# Editing a nanobody against a DUF721 domain-containing protein

The target, a DUF721 domain-containing protein from Bacteroidota: MNEFSRTNEKKISQVFHELLRAYGISRQYDEYRLKSEWENVVGKSIAEQTLSLVIEKEVLFVKLKSPSLRQELAYAKTRLMNALNKSVGKELIREIVFN

The starting nanobody, numbered sequentially along its chain: EVQLVESGGGLVQAGDSLRLSCTASGRTLSDYVVAWFRQAPGKEREFVSVIYRSDGSTDYADSVRGRFSISADSAKNTVYLQMNSLKPEDTAVYYCAVSQFQYLSPPSLGSYADHWGQGTQVTVSS

Here is the predicted structure of the unmutated complex.
């Protein structure tokens, strides 16, 4: 009696965990893609000036070597964000913060 | 990878015109911001003109505005700099430079351009 019930509970729990794992992998893949597209959007020179790219809660955090480059990209922030989202085919980030 | 070749330089008289060409291979220039810079002997490289391929807008240094005109021919993968009313002060090596970041301003293009040509000499005699 309880063996069939426990087997069904394990199957449901396994499907739920597999769904969560698949969602997590999909998000990690999308974030990897956006980071991979950085150089294609900003070019080699700016990519070489980029110290880090981190995505948390749909915010892209960008650290740059040069204060003047930071000001330049901040001026173009909305256009940069739109170009990055377009390159991955979805609205993955909603904001860019320059550190 | 993109490679840039400038051409069209030479020795001319003050008041003459020249047209410089920047031809790309490997990639289409329509994906780039394209700019001309120049460097006279003993001087720092300076901005001359830019064309933004995203919207076709152009800009010029004050010293050349009204005399120089930048344009593009996508079929030939080439950007031109038409230089009219040349002055001895225009004597320099002229370079084309490109950036994939379509929104770089002219002050930043000199520091963050992705590729540079080898340059073409323009000499304007009195």
């Amino acid at each position: 009696m309880n063996e069939f019930s426990r087997t069904n509970e394990k199957k449901i729990s396994q499907v739920f965990h597999e769904l969560l794992r698949a969602y997590g992998i999909s998000r990690q893949y999308d974030e990897y893609r956006l980071k991979s597209e950085w150089e294609n959007v900003v070019g080699k020179s700016i990519a070489e000036q980029t110290l880090s790219l981190v995505i948390e809660k749909e915010v892209l955090f960008v650290k740059l070597k040069s204060p003047s480059l930071r000001q330049e990209l901040a001026y173009a922030k909305t256009r940069l964000m739109n170009a990055l989202n377009k390159s991955v085919g979805k609205e993955l980030i909603r904001e860019i913060v320059f550190n | 990878e993109v490679q840039l070749v400038e051409s069209g330089g030479g020795l001319v008289q003050a008041g003459d015109s020249l047209r410089l060409s920047c031809t790309a291979s490997g990639r289409t220039l329509s994906d780039y911001v394209v700019a001309w810079f120049r460097q006279a002997p003993g001087k720092e490289r300076e901005f001359v003109s830019v064309i933004y391929r995203s919207d076709g807008s152009t800009d010029y240094a004050d010293s050349v505005r009204g005399r120089f005109s930048i344009s593009a021919d996508s079929a030939k993968n080439t950007v031109y700099l038409q230089m009219n009313s040349l002055k001895p002060e225009d004597t320099a090596v002229y370079y084309c430079a490109v950036s994939q970041f379509q929104y770089l301003s002219p002050p930043s293009l000199g520091s963050y351009a992705d590729h540079w040509g080898q340059g073409t000499q323009v000499t304007v005699s009195s």

Every structure and binding outcome here is computed, and none has been measured in an experiment.

## F to I at position 101 and Y to W at position 112

Q: Is this mutant predicted to bind less well than the parent sequence, here the starting nanobody?

A: Yes, far less well, with no reliable model of the complex. Both edits lie in the binder's CDR3 loop. F101 originally rests against the target's V42, I46, L73 and A76, while Y112 packs against target Q49 and L69 and hydrogen-bonds to S45, S66 and S68. Isoleucine removes an aromatic ring and tryptophan removes a hydroxyl, so either could be responsible.

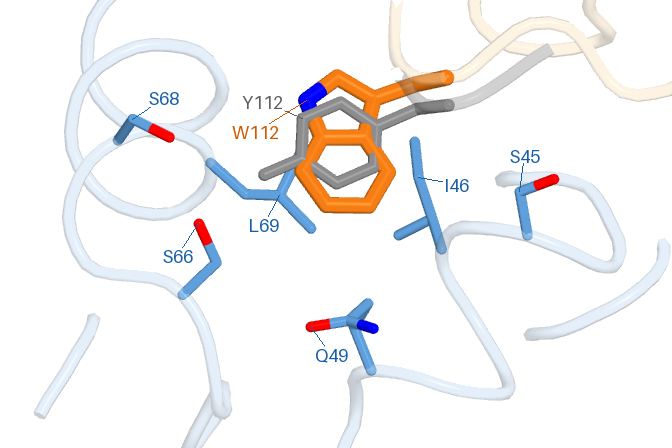
Y to W at position 112 near target S45, Q49, S66, S68 and L69, with the old side chain gray, the new one orange and target residues blue. The close-ups each come from a single predicted structure, whose polar contacts are dashed; the text counts only contacts that most of the models share.

## F to T at position 101 and Y to H at position 112

Q: How does this mutant compare with the parent sequence in predicted affinity?

A: It falls far short and cannot be placed on the target with confidence. Threonine is small and polar for the hydrophobic patch under binder F101. Histidine is shorter than tyrosine and may not reach the target's S66 and S68. The two effects cannot be separated here.

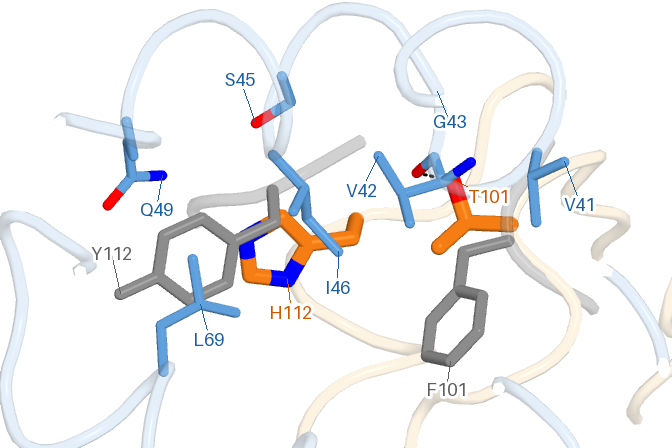
F to T at position 101 and Y to H at position 112, with target V42, I46, Q49 and L69.

## L to P at position 104

Q: What is the predicted binding outcome?

A: A large reduction, leaving no trustworthy pose. Binder L104 lies against the target's E72, as does its neighbor S105, which hydrogen-bonds to E72 through both backbone and side chain. Proline restricts the backbone and lacks an amide hydrogen, so it may distort this stretch of CDR3.

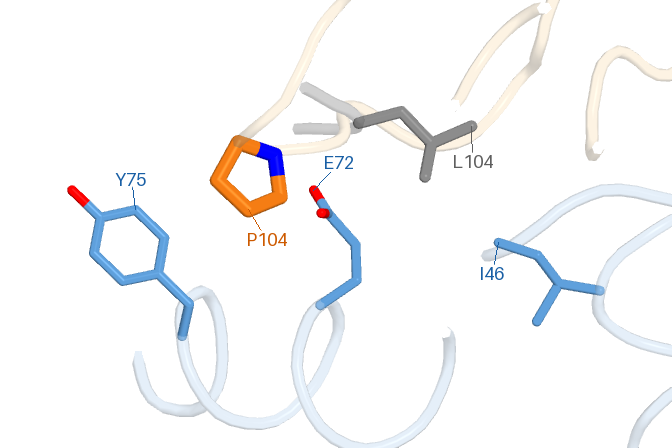
L to P at position 104, overlaid on the parent's pose beside target I46, E72 and Y75.

## L to F at position 104

Q: Is this mutant expected to bind less well than the parent sequence?

A: Yes, less well. Leucine touches only the target's E72, whereas phenylalanine also reaches I46 and L69. The added contact does not account for the decline. Possibly the ring crowds an area that binder F101 and Y112 already use.

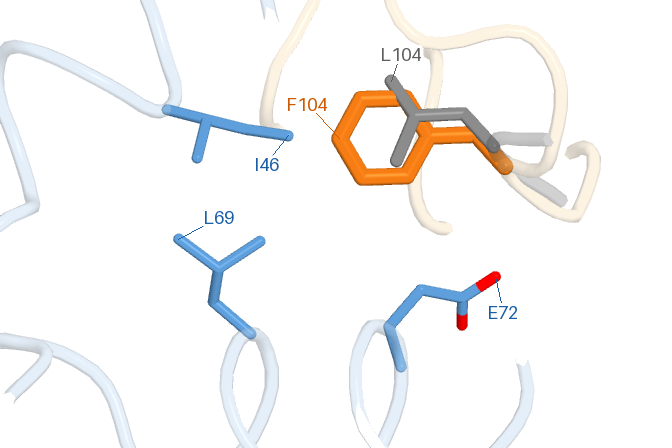
L to F at position 104, with target I46, L69 and E72.

## S to T at position 111

Q: How does this mutant's modelled affinity compare with that of the parent sequence?

A: It matches closely, and the edit is not kept. Serine and threonine at this CDR3 position both only graze the target's S45, so the extra methyl group seems to have little to act on.

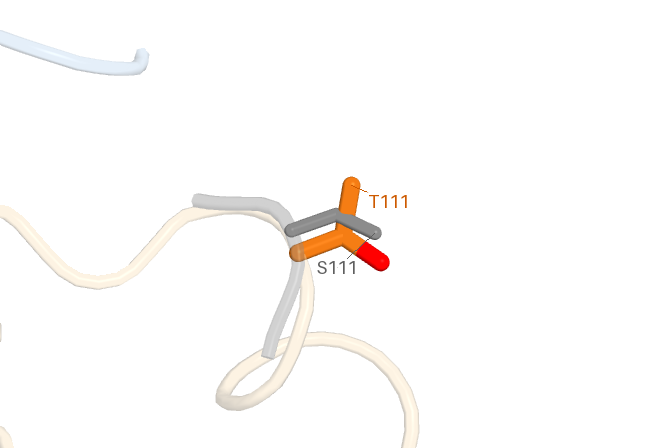
S to T at position 111, with no target residue near enough to be drawn.

## F to N at position 101

Q: What does this edit do to predicted binding?

A: It brings a large reduction, and the binder's placement becomes uncertain. The target's V42, I46, L73 and A76 have nonpolar side chains that suit the phenyl ring, but offer an amide no hydrogen-bond partner. This mutant shows that changing binder F101 alone is enough to upset the model.

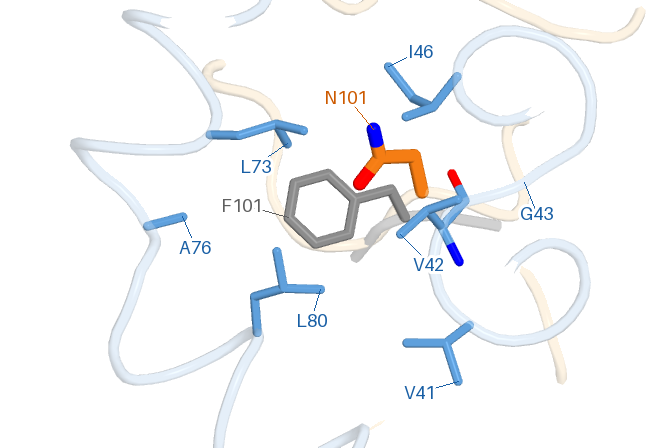
F to N at position 101, with target V42, I46, L73 and A76.

## F to Y at position 101

Q: Is this mutant predicted to bind less well than the parent sequence?

A: Yes, far less well, and no dependable pose emerges. Tyrosine keeps the ring and adds only a hydroxyl. The site formed by the target's V42, I46, L73 and A76 therefore appears selective for both size and polarity, with perhaps no room or partner for that group.

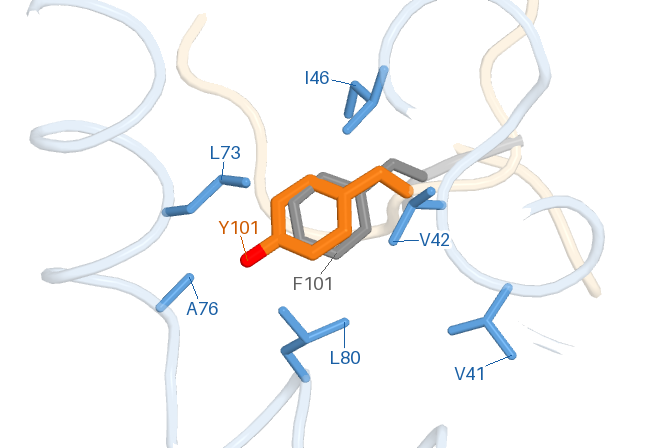
F to Y at position 101, with target V42, I46, L73 and A76.

## Y to F at position 103

Q: Where does this mutant stand against the parent sequence in computed affinity?

A: It outperforms it and becomes the new parent sequence. Both rings at this CDR3 position lie against the target's R79, so the contacts alone do not explain the gain. R79 shares a helix with the nonpolar A76, L80 and A83, and a ring without a hydroxyl may be easier to bury there.

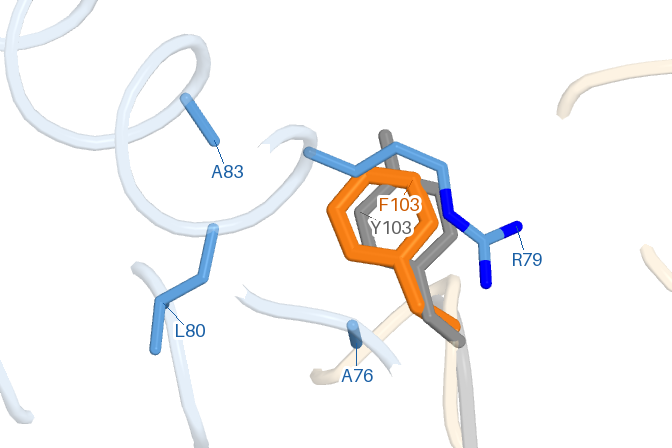
Y to F at position 103, with target A76, R79, L80 and A83.

## F to W at position 103 and Y to H at position 112

Q: What is the predicted binding outcome of this pair?

A: A large reduction, with no convincing complex. Tryptophan may be too bulky where binder F103 meets the target's R79. Histidine, meanwhile, replaces a tyrosine that packs against target I46, Q49 and L69 and hydrogen-bonds to S66 and S68. Neither edit can be singled out.

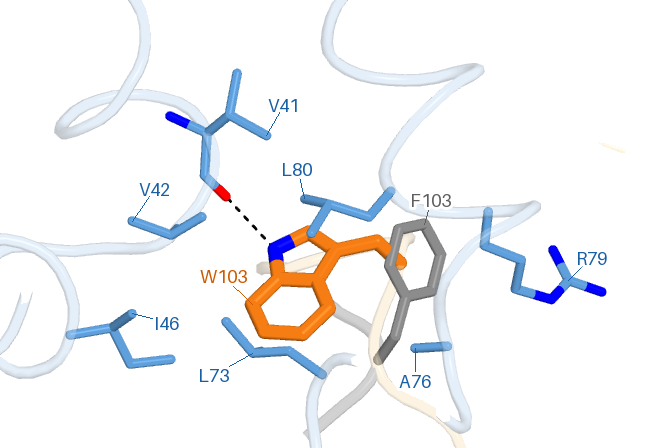
F to W at position 103, with target L73, A76, R79 and L80.

## D to T at position 114

Q: Is this mutant expected to bind less well than the parent sequence?

A: Yes, far less well, and its pose is unresolved. Binder D114, in CDR3, sits against the target's G43 and hydrogen-bonds to the backbone of K44 and S45, where a helix begins. A carboxylate is well suited to the exposed amide groups at the start of a helix, and neutral, branched threonine probably cannot cap them as well.

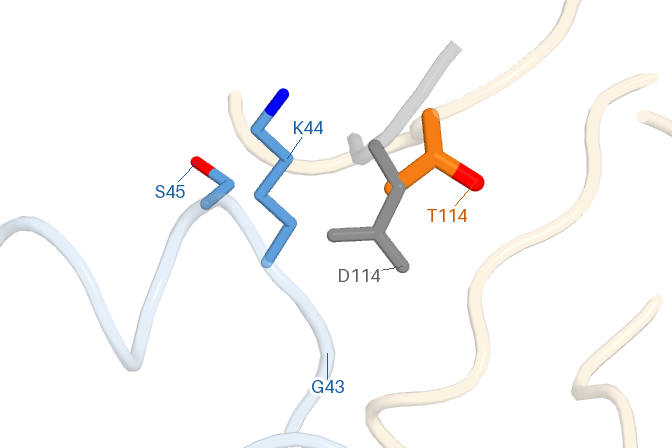
D to T at position 114, with target G43, K44 and S45.

## L to I at position 104

Q: How does this mutant compare with the parent sequence in predicted affinity?

A: It outperforms it by a wide margin and becomes the parent sequence, now carrying F103 and I104. Isoleucine only brushes the target's E72, which leucine packs against, so direct contact does not explain the result. Its branching near the backbone may favor a useful CDR3 shape, without the constraint of proline or the bulk of phenylalanine.

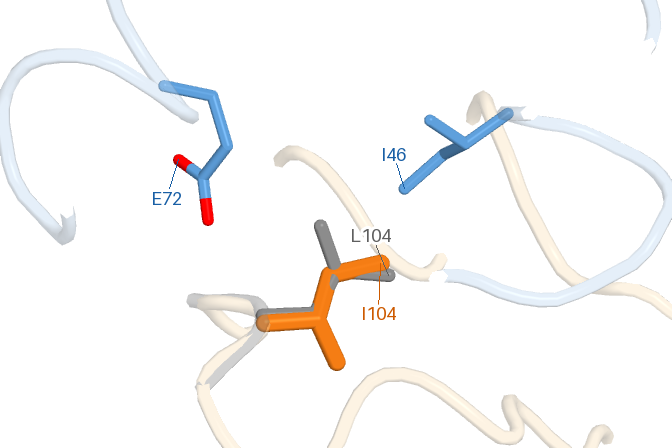
L to I at position 104, with target I46 and E72.

## F to Y at position 103 and S to K at position 108

Q: What is the modelled effect on binding?

A: A reduction. In the parent, binder F103 touches the target's R79, L80 and A83, but tyrosine keeps only R79. Lysine at CDR3 position 108 lies against target S68 and E72 without serine's hydrogen bond to E72, and binder Y112 loses its bond to S68. The result agrees with the earlier preference for F103, though lysine's share is unknown.

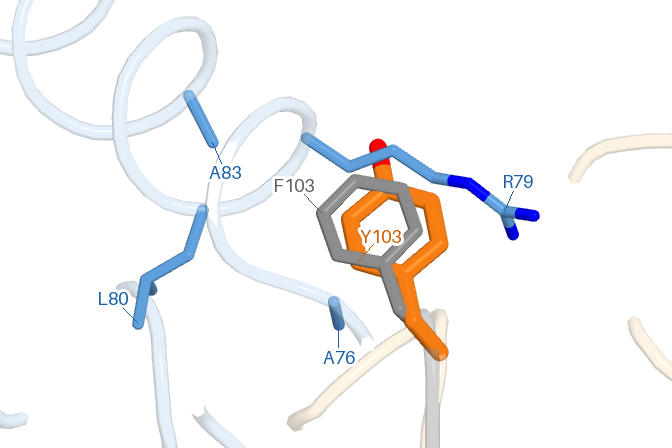
F to Y at position 103, with target A76, R79, L80 and A83.

## F to R at position 103

Q: Is this mutant predicted to bind less well than the parent sequence?

A: Yes, far less well, with no credible bound arrangement. The edit replaces the ring that meets the target's R79, L80 and A83 with a flexible, positively charged chain. Repulsion from R79 and poorer nonpolar packing are both plausible causes.

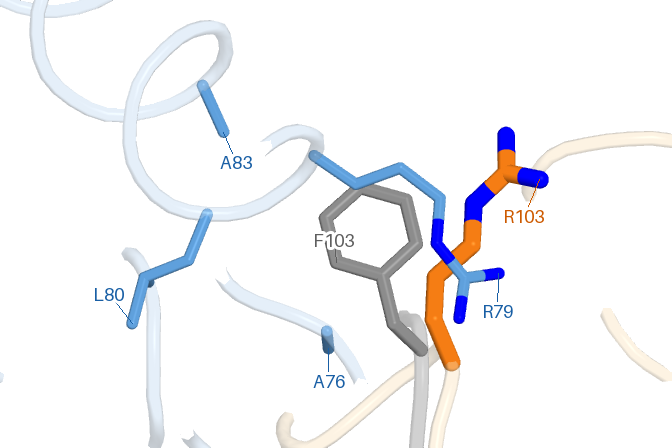
F to R at position 103, overlaid on the parent's pose beside target A76, R79, L80 and A83.

## S to R at position 108 and D to T at position 114

Q: How does this mutant measure up to the parent sequence in expected affinity?

A: It falls far short and has no reliable pose. Arginine could in principle pair with the target's E72, the hydrogen-bond partner of binder S108. However, threonine removes the carboxylate that holds the backbone of target K44 and S45. That edit was already very damaging alone, so little can be learned about arginine.

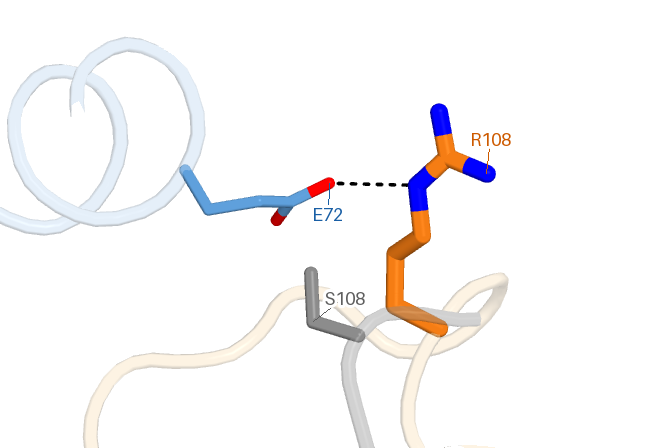
S to R at position 108, with target E72.

## Q to L at position 100 and S to G at position 108

Q: What is the predicted binding outcome of these edits?

A: An improvement, and both join F103 and I104 in the parent sequence. Leucine at CDR3 position 100 stays against the target's G43 but gives up glutamine's hydrogen bond to the N40 backbone. Glycine loses serine's bond to target E72 and hardly touches it. Elsewhere, binder Y112 gains packing against target I46 and a hydrogen bond to the L69 backbone. The loop may be settling into a better fit, but neither edit can be credited alone.

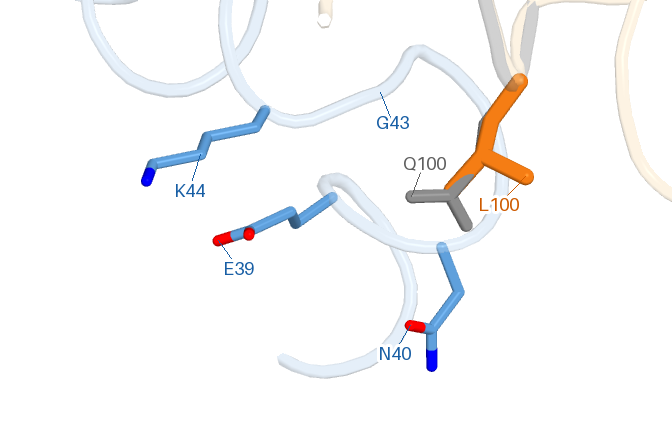
Q to L at position 100, with target E39, N40, G43 and K44.

## D to S at position 114

Q: Is this mutant modelled to bind less well than the parent sequence?

A: Yes, far less well. Aspartate packs against the target's G43 and K44 and hydrogen-bonds to the K44 and S45 backbone, whereas serine makes only faint contact with K44 and S45. Binder Y112 also loses its backbone hydrogen bond to S45. This suggests that D114 both caps the helix and steadies the neighboring part of CDR3.

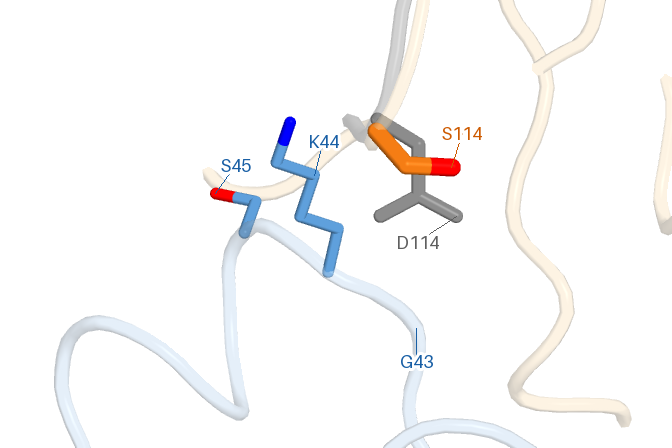
D to S at position 114, with target G43, K44 and S45.

## F to V at position 103 and D to E at position 114

Q: How does this mutant's predicted affinity compare with that of the parent sequence?

A: It falls far short, and the complex is too uncertain to read. Valine is probably too short to cover the target's A76, R79 and A83 as binder F103 does. Glutamate keeps aspartate's charge, but its extra carbon may misplace it against the backbone of target K44 and S45. Either edit could account for the loss.

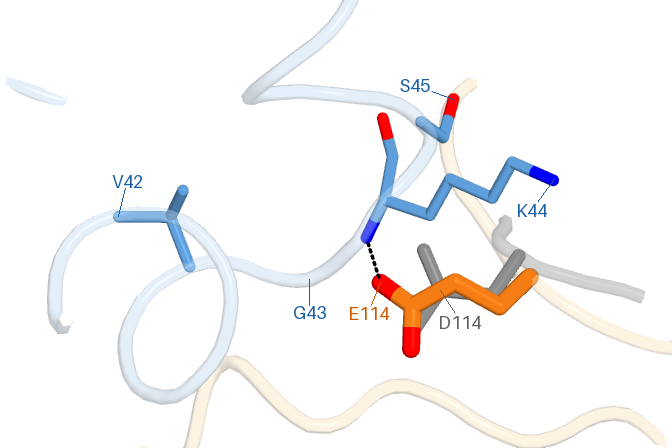
D to E at position 114, with target V42, G43, K44 and S45.

## F to K at position 101 and I to F at position 104

Q: What is the computed effect on binding?

A: A large reduction, without a dependable pose. Lysine brings a charge to the position that faces the target's hydrophobic V42, I46 and L73. Phenylalanine adds bulk where binder I104 just skims target E72. Earlier mutants give reason to suspect both edits.

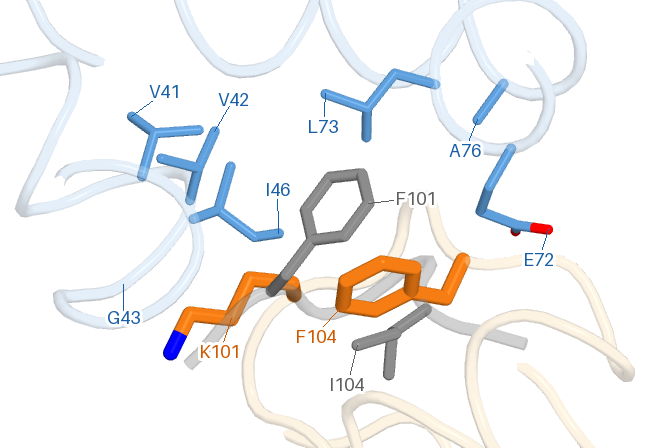
F to K at position 101 and I to F at position 104, with target V42, I46, E72 and L73.

## F to G at position 101

Q: Is this mutant predicted to bind less well than the parent sequence?

A: Yes, far less well. Glycine keeps no consistent contact with the target, giving up the ring's packing against V42, I46 and L73. Binder F103 now touches target V41 and V42, the backbone of binder Q102 hydrogen-bonds to R79, and binder Y112 loses contact with I46. The loop seems to shift toward the vacated space without making up for the missing ring.

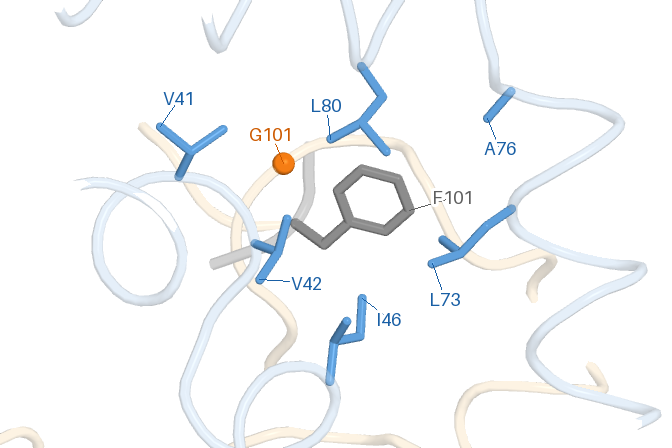
F to G at position 101, with target V41, V42, I46 and L73.

## The final design and what this target wants

The best design overall is: EVQLVESGGGLVQAGDSLRLSCTASGRTLSDYVVAWFRQAPGKEREFVSVIYRSDGSTDYADSVRGRFSISADSAKNTVYLQMNSLKPEDTAVYYCAVSLFQFISPPGLGSYADHWGQGTQVTVSS

It carries Q to L at position 100, Y to F at position 103, L to I at position 104 and S to G at position 108. It is predicted to bind far better than the starting nanobody, and its interface is modelled with confidence.

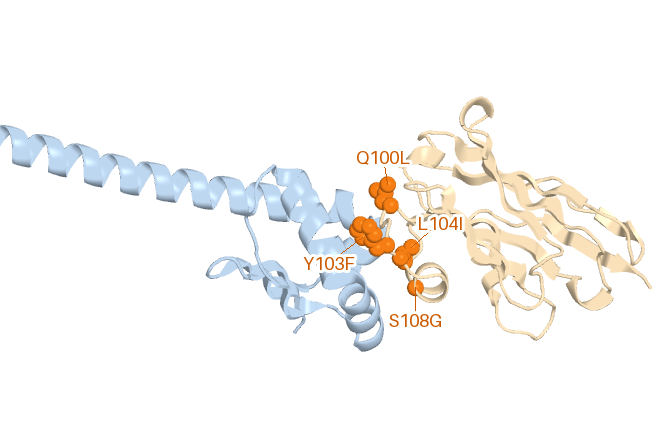
The whole final complex, with the target pale blue, the binder pale orange and side chains that differ from the start as orange spheres.

The predictions favor a CDR3 that lays plain aromatic rings on the target's helices. Binder F101 covers target V42, I46 and L73, and no replacement tried is tolerated, even tyrosine. Binder F103 covers target A76, R79 and A83, where a hydroxyl is less favorable and arginine much less so.

They also favor keeping the polar anchors. Binder D114 holds the backbone of target K44 and S45, a role that neither serine nor threonine fills. Binder Y112 packs against target I46, Q49 and L69 and hydrogen-bonds to S45, S66, S68 and L69, while binder S105 hydrogen-bonds to target E72. The case for those two rests mainly on contacts, since Y112 is never edited alone and S105 is never edited.

Elsewhere in the binder, the predictions favor isoleucine at 104, and L100 with G108 as a pair, while 111 accepts serine or threonine. They argue against proline or phenylalanine at 104, against polar or undersized side chains at 101, and against adding contacts for their own sake.